The starting design is an antibody Fv modelled against UPF0250 protein M5M_07085, from Gammaproteobacteria. Its heavy chain lies along a target helix, while its light chain covers the neighboring strands and part of the N-terminal tail.

Target: MSNQEPPKIEFPCENYPVKIMGDAGDELHALVVEVMERHVDGFHTGLISVRDSSKGRFQSLTVMITATGEDQLQAIFQDLKKNPVVRMVL

Starting design: VH: EVQLVQSGAEVKKPGSSVKVSCKASGYTFSDYDLSWVRQAPGQGLEWMGEINIEAGKTYYAQKFQGRVTITADESTSTAYMELSSLRSEDTAVYYCARLNEWPPYYFAYWGQGTLVTVSS VL: NFMLTQPHSVSESPGKTVTISCTRSSGSIDKDLVQWYQQRPGSAPTTVIYRASYRLSGVPDRFSGSIDSSSNSASLTISGLKTEDEADYYCQSFDTDTYHYVFGGGTKLTVL

Predicted structure:
Amino acid sequence: MSNQEPPKIEFPCENYPVKIMGDAGDELHALVVEVMERHVDGFHTGLISVRDSSKGRFQSLTVMITATGEDQLQAIFQDLKKNPVVRMVL
Amino acid sequence: EVQLVQSGAEVKKPGSSVKVSCKASGYTFSDYDLSWVRQAPGQGLEWMGEINIEAGKTYYAQKFQGRVTITADESTSTAYMELSSLRSEDTAVYYCARLNEWPPYYFAYWGQGTLVTVSS
Amino acid sequence: NFMLTQPHSVSESPGKTVTISCTRSSGSIDKDLVQWYQQRPGSAPTTVIYRASYRLSGVPDRFSGSIDSSSNSASLTISGLKTEDEADYYCQSFDTDTYHYVFGGGTKLTVL
């Protein structure tokens, strides 16, 4: 049985897009800000771009970061995914 | 290593219910969502639903809304899928599947499948 | 809701190239949300391609994936076909309006 390993990313990886999809509203935005402030040096809210779903119930937030390692990305993904407002993190 | 081991095959009558189990090992169970996907004989894959175990939140495909219940027991690292009001067209192999953590969005780990046969 | 349409079957001789299409019925196809799975008879599916074009470790480089925005489709291309490539292939995506996963209908590849 082969292991399904991810491709290797060279770190630091500048302009790495983290995409967060979840319930539209202030709770999603506040969560993303809180998590990024904890894990990302130099984060500010201007790094977030927002797209709404066709009916406005859901939002996709994209945050451009300098990714410093796989441990950082995994920690970000875990912290986001444990909140039920989040459906998917790319 | 990550493993998903499912309960054995079942034969059911129309109108009854089935509950398929999926025991996970080799990772922290509550950290990952688990999906259920079925495949009727000679047919394609059909996503049924998913549970975010840590948050306790479920997502169901519209086709199964009201008939499917997905649960998880953290103390045994076991997820369950219960399908009620069974009909003959529910005859299928039922898989549990876990998304990859990094990179995300593909079902990297699949259970062996559980054949459920619905016949009168 | 959208559907992913694949040809029911394709066939080609060993050593040749085959392309399996996956057309999204509504809304724009998103390369970040397209996967390809291989399924041999009696087995669970395995991932070959994720995010439209990235091969998983252990997948031969003769497998490749691409997007064609003009036809709103993804493609899996297998060059240098081997008899071991004979399997069913499924594309899969995610519907951002409903938060549901969507599988294509599947394509049976026969290597003659």

Nothing here was measured: every structure and outcome is a computed prediction. Binder residues carry H: or L: for the heavy or light chain, target residues have no prefix, and numbering is sequential along each chain.

Acidic side chains meet the target's positive charges, with H:D33 paired to K81, H:E50 to R87 and L:D32 to K19. Hydrophobic contacts lie alongside. CDR-H3 sets H:W102 against L73 and F77 on the helix, and CDR-L3 spreads aromatic rings over M21, F58 and M88. Each mutant is made from the working design, meaning the best one so far, and compared with it.

## Mutant 1: H:D33Y, H:Y59Q and L:D32Y

H:D33 in CDR-H1 and L:D32 in CDR-L1 form salt bridges with K81 and K19, respectively, and both become tyrosine. H:Y59, which rests against R87 from CDR-H2, becomes glutamine. Predicted affinity is far lower, and the Fv has no reliable placement. Leaving the lysines without their acidic partners is a plausible cause, though the swaps cannot be judged separately.

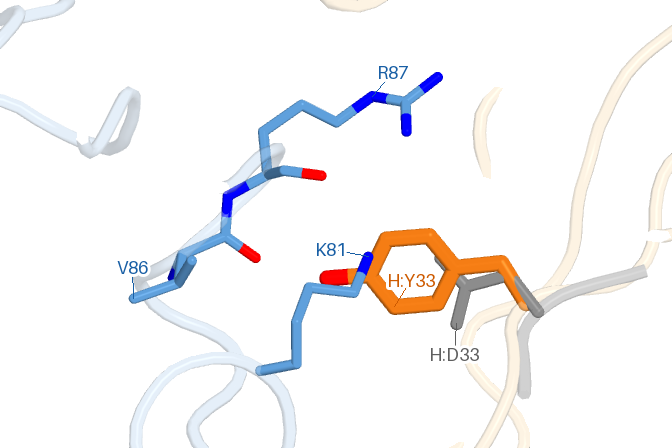
H:D33Y laid onto the earlier pose, with the old side chain gray, the new one orange, and target residues K81, V86 and R87 blue. Throughout, dashed lines are the polar contacts of just the one model drawn; only those that persist from model to model count as bonds in the text.

## Mutant 2: H:E50Q

This CDR-H2 swap turns the glutamate paired with R87 into a neutral amide. The mutant scores far below the working design, and its position on the target is uncertain. Glutamine is nearly the same size as glutamate, so the result points to the negative charge as what matters here.

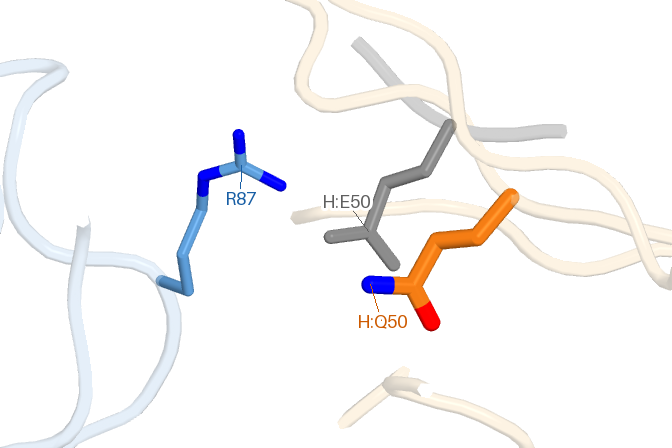
H:E50Q beside target residue R87.

## Mutant 3: H:Y105G

H:Y105 in CDR-H3 leans on L90, the target's last residue, and glycine removes its side chain altogether. Predicted affinity is about the same, and the working design keeps tyrosine. Glycine only grazes L90, suggesting that the ring adds little in this setting, perhaps because H:P104 and L:L33 also reach that leucine.

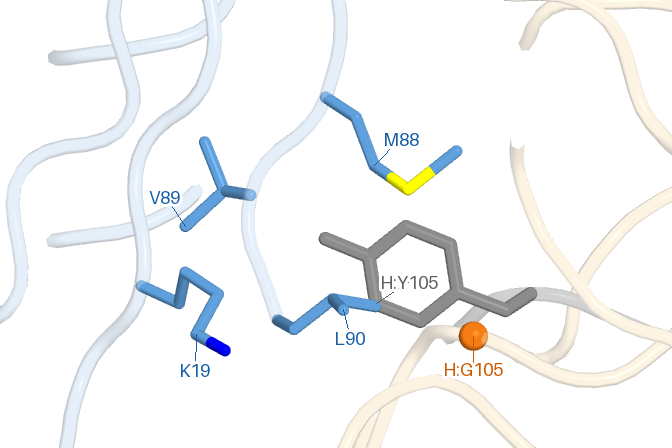
H:Y105G with target residues K19, M88, V89 and L90.

## Mutant 4: H:W102L

Leucine replaces the CDR-H3 tryptophan nestled against Y16, L73 and F77. The mutant ranks worse. Leucine touches E70, L73 and Q74 but misses Y16 and F77, and contact with L90 passes from H:P104 to H:P103. The smaller side chain probably cannot span a patch that suits the broad indole ring.

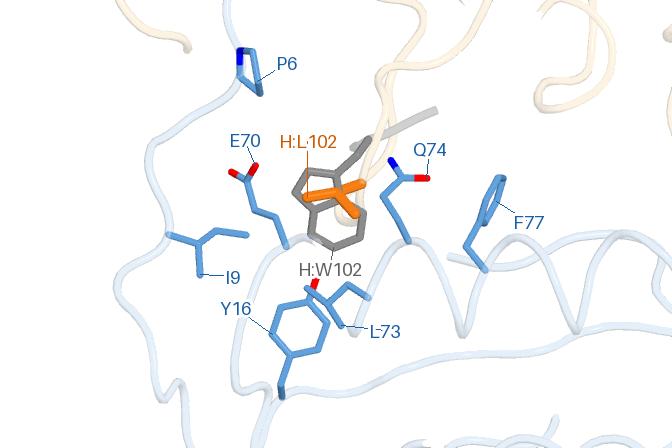
H:W102L among target residues Y16, E70, L73, Q74 and F77.

## Mutant 5: L:H100D

L:H100 in CDR-L3, which has no lasting contact with the target, becomes aspartate. Predicted affinity increases, and the swap enters the working design. Aspartate makes no steady contact either, so contacts do not explain the gain. Extra negative charge might suit this basic face of the target, or it might alter the loop's preferred shape.

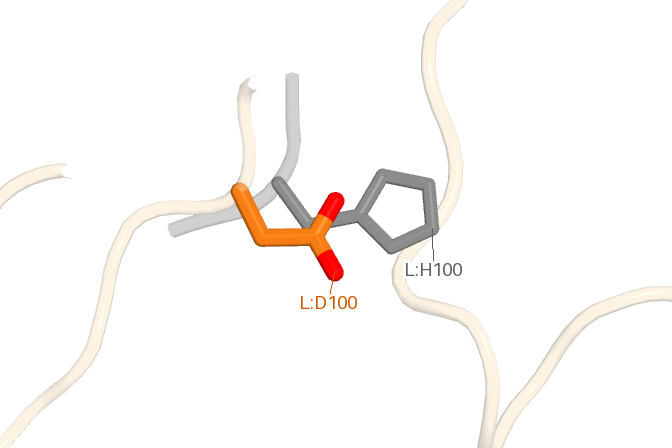
L:H100D, with no target residue near enough to draw.

## Mutant 6: H:P103W

H:P103 sits in CDR-H3 without consistently touching the target, and here it becomes tryptophan. The swap is predicted to diminish binding sharply, and no dependable pose emerges. The large ring may not fit at this point in the loop, where it could displace the contacting neighbors H:W102 and H:P104.

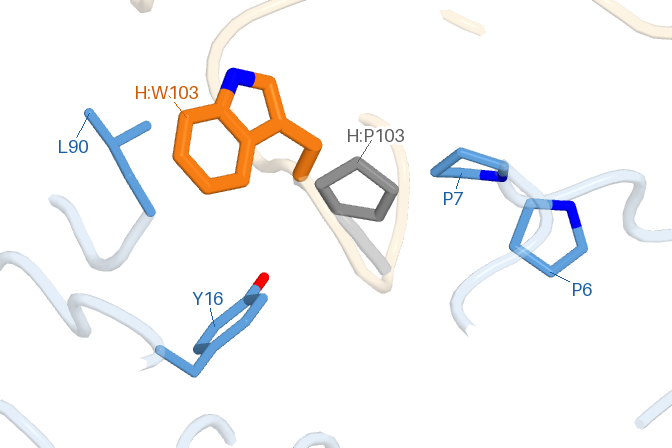
H:P103W overlaid on the earlier pose, near target residues P6, P7, Y16 and L90.

## Mutant 7: H:N52D

In the working design, H:N52 of CDR-H2 hydrogen bonds to the backbone of K81. With aspartate there, the mutant ranks about level and is not carried forward. The pose shifts, leaving the new residue just brushing K81 and P84. H:E54 loses K82, H:K57 its packing against P84, and H:W102 its contact with Y16. Why these losses cost so little is unclear.

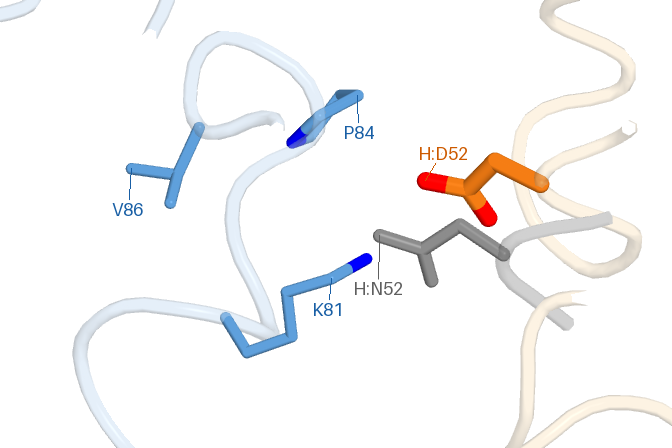
H:N52D near target residues K81, P84 and V86.

## Mutant 8: H:N100G, L:D97L and L:Y99R

H:N100 in CDR-H3 has no regular target partner. In CDR-L3, L:D97 hydrogen bonds to S54, while L:Y99 lies against M21, G22, F58 and R87, bonding to the G22 backbone and, through its own backbone, to R87. With glycine, leucine and arginine in their places, predicted affinity decreases steeply. The complex is too uncertain to read contacts from. Arginine beside R87 could be repelled, and leucine cannot keep aspartate's hydrogen bonds, but neither effect is isolated.

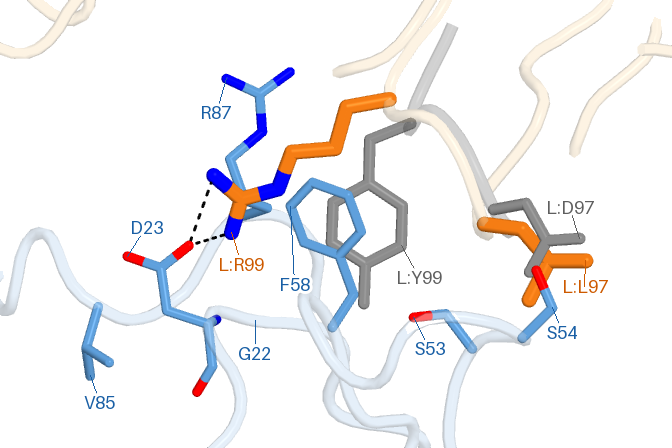
L:Y99R and L:D97L with target residues G22, S54, F58 and R87.

## Mutant 9: H:E101D

H:E101 in CDR-H3 only skims Q74, and aspartate shortens it by a carbon. Predicted affinity is essentially unchanged, so glutamate stays. The contact remains just as faint, as might be expected when a swap preserves charge at a lightly engaged position.

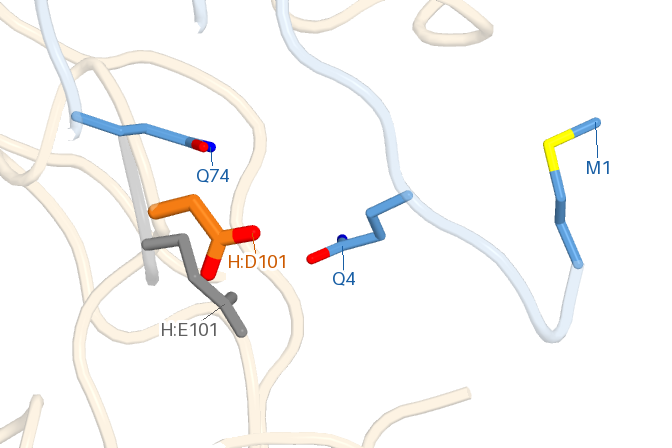
H:E101D with target residues M1, Q4 and Q74.

## Mutant 10: L:Y99D

This time the tyrosine covering M21, G22, F58 and R87 is swapped alone, for aspartate. The mutant ranks far worse and has no convincing docked arrangement. An acid might seem a good partner for R87, but M21 and F58 are nonpolar. A short, charged side chain probably leaves them uncovered and is costly to bury.

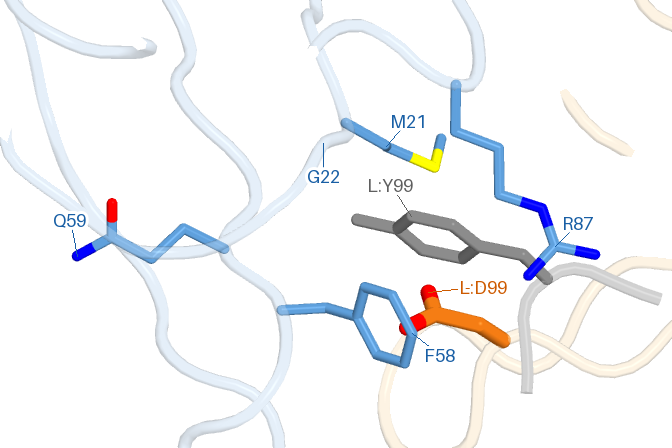
L:Y99D facing target residues M21, G22, F58 and R87.

## Mutant 11: H:N100H, H:P103L and L:Y99L

Histidine and leucine replace H:N100 and H:P103, neither of which steadily touches the target, and another leucine replaces L:Y99 on the M21 and F58 patch. This combination scores above the working design, and all three swaps are kept.

In a shifted pose, H:H100 meets P6 and H:L103 meets P7. L:L99 gives up G22 but retains M21, F58 and R87, including the backbone hydrogen bond to R87. Elsewhere, H:W102 gains F11 and L:R51 gains P17, while the H:N52 bond to K81 and a salt bridge from H:K57 to D23 disappear. Covering the tail's prolines may help, although the credit belongs to the set.

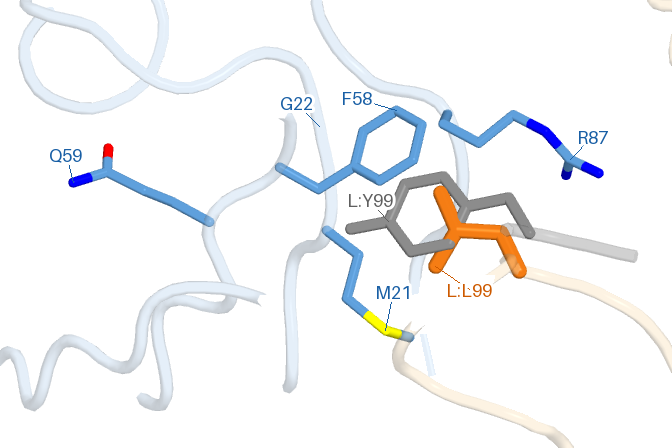
L:Y99L with target residues M21, G22, F58 and R87.

## Mutant 12: L:R51I

L:R51 in CDR-L2 now rests on P17. Swapping it for isoleucine is predicted to diminish binding. The new side chain finds no stable contact, and L:S57 lets go of E5 and P6, although hydrogen bonds appear from H:N52 to K81 and from L:D97 to S54. Short, branched isoleucine seems to lack the reach this position needs.

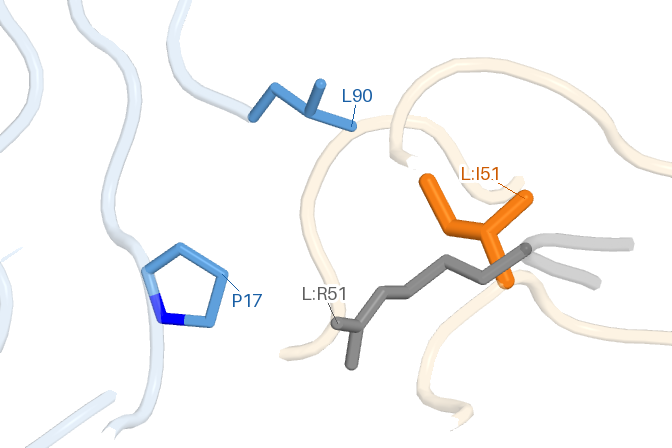
L:R51I near target residues P17 and L90.

## Mutant 13: L:L99M

The leucine against M21, F58 and R87 becomes methionine. Predicted affinity is higher, making this the working design. Methionine keeps the same partners and the backbone bond to R87. Around it, L:F94 picks up R87, and farther off H:N52 and H:E54 regain K81 and K82, while H:W102 loses F11 and F77. The contacts give no clear explanation, but a flexible, unbranched side chain may fit the patch more comfortably.

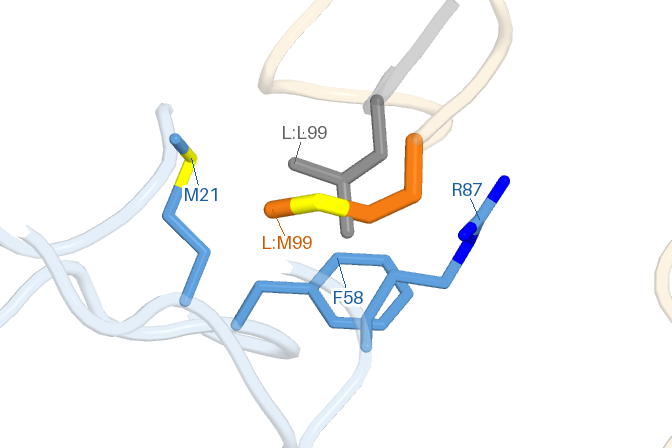
L:L99M against target residues M21, F58 and R87.

## Mutant 14: H:N52D, L:L56A and L:Y101Q

These swaps alter H:N52, bonded to the K81 backbone, L:L56, which touches Q4 from CDR-L2, and L:Y101, which covers M88 from CDR-L3. Predicted affinity is much lower. H:D52 forms a salt bridge with K81, but its CDR-H2 neighbors lose contacts with K82 and P84. Alanine scarcely reaches P7, and glutamine hardly meets M88. Since H:N52D alone was neutral in an earlier background, lost light-chain packing is the likelier cause, though this is unproven.

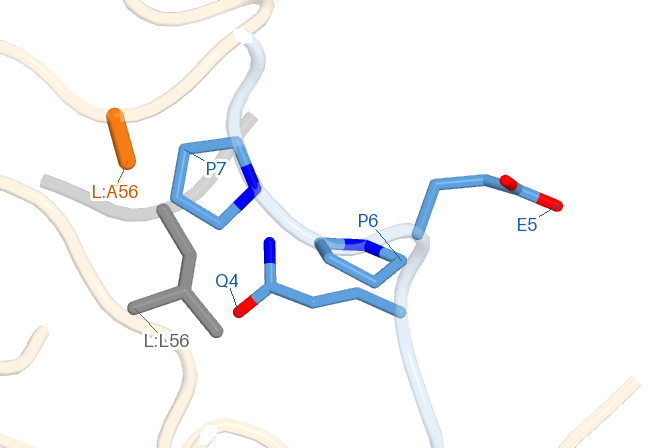
L:L56A beside target residues Q4, E5, P6 and P7.

## Mutant 15: L:Y50F, L:R55A and L:F94G

Framework residue L:Y50 sits against P7, which L:R55 of CDR-L2 only brushes, and L:F94 in CDR-L3 contacts M21, R87 and M88. With phenylalanine, alanine and glycine there, the mutant scores below the working design. The first two positions keep much the same relationship with P7, whereas glycine loses hold of the target. That makes the missing L:F94 ring the leading suspect, though it is not tested alone.

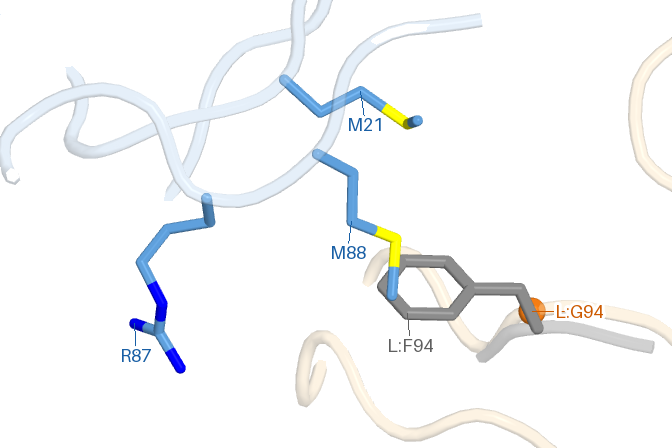
L:F94G with target residues M21, R87 and M88.

## Mutant 16: H:Y59N

Asparagine replaces the CDR-H2 tyrosine lying against R87. Predicted affinity decreases. The shorter residue has no persistent target contact, and the salt bridge from H:E50 to R87 also vanishes, with new contacts elsewhere apparently unable to compensate. The ring may help hold the arginine where the glutamate can reach it.

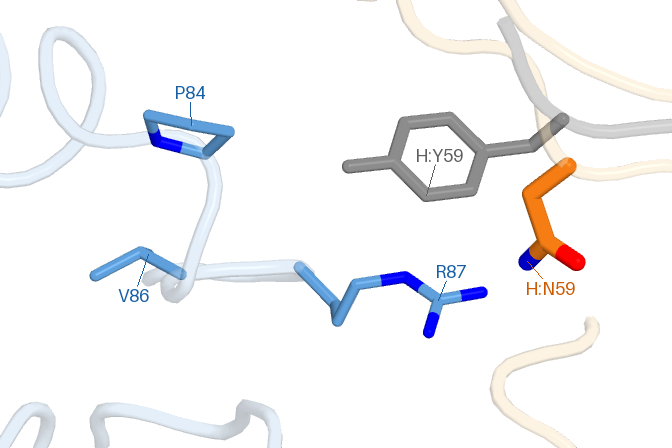
H:Y59N near target residues P84, V86 and R87.

## Mutant 17: L:L33Y

L:L33 in CDR-L1 touches L90 and is swapped for tyrosine. The mutant ranks better and becomes the working design. Tyrosine reaches both L90 and K19. Meanwhile H:Y105 gains a hydrogen bond to Y16, L:F94 trades M21 for L90, and L:D32 loses its packing against K19. A broad ring probably suits the surface formed by the leucine and the lysine's hydrocarbon stem.

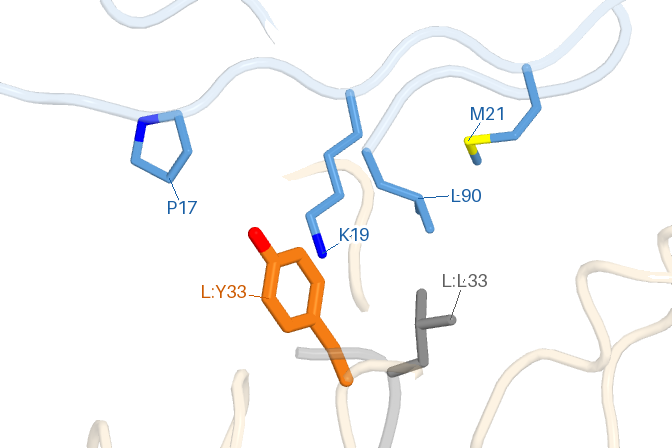
L:L33Y with target residues P17, K19, M21 and L90.

## Mutant 18: L:Y33D

The tyrosine spanning K19 and L90 now becomes aspartate. Predicted affinity is lower, so tyrosine stays. Aspartate does form a salt bridge with K19, but it leaves L90, and the bond from H:Y105 to Y16 is lost. Nonpolar coverage appears to be worth more at this position than a charge pair.

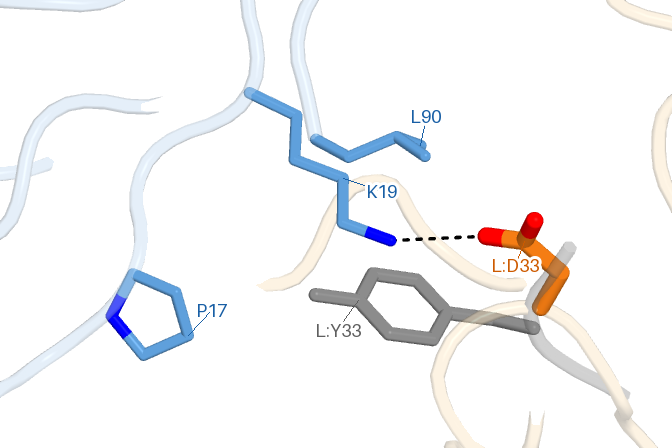
L:Y33D beside target residues P17, K19 and L90.

## What this target wants

The best design overall is mutant 17, whose predicted affinity is far higher than that of the start and whose interface is modelled with confidence. Relative to the starting sequence, it carries H:N100H, H:P103L, L:L33Y, L:Y99M and L:H100D.

Final design: VH: EVQLVQSGAEVKKPGSSVKVSCKASGYTFSDYDLSWVRQAPGQGLEWMGEINIEAGKTYYAQKFQGRVTITADESTSTAYMELSSLRSEDTAVYYCARLHEWLPYYFAYWGQGTLVTVSS VL: NFMLTQPHSVSESPGKTVTISCTRSSGSIDKDYVQWYQQRPGSAPTTVIYRASYRLSGVPDRFSGSIDSSSNSASLTISGLKTEDEADYYCQSFDTDTMDYVFGGGTKLTVL

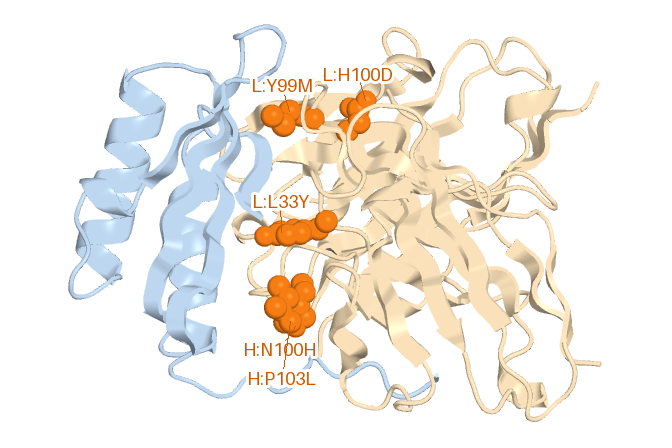
The final complex, with the target pale blue, the binder pale orange, and side chains that differ from the start as orange spheres.

The predictions favor a binder that surrounds R87, with an acid at H:50, an aromatic ring at H:59 and a backbone hydrogen bond from L:99. Simply neutralizing H:E50 is very costly. The final design also keeps H:D33 against K81 and L:D97 against S54, though these were only ever changed alongside other residues.

On the strands, the preference is for nonpolar coverage. L:99 needs a hydrophobic side chain over M21 and F58, with methionine ranking best of those tried, and L:33 does best with tyrosine across K19 and L90. The rings of L:F94 and L:Y101 over M88 look worth keeping, on the evidence of combined swaps.

Along the helix, the predictions favor tryptophan over leucine at H:102, and near P17 they favor arginine over isoleucine at L:51. Histidine at H:100 and leucine at H:103 cover the tail's prolines as part of a favorable combination. Aspartate at L:100 helps without steady contact, while H:Y105G, H:N52D and H:E101D each make little difference where tried alone.

The swaps to avoid are those that strip R87 of its partners, put a charge at L:99, crowd H:103 with tryptophan, or trade the L:33 ring for an acid. A nearby lysine or arginine is not reason enough to add negative charge: where it borders a hydrophobic patch, the predictions favor covering the patch.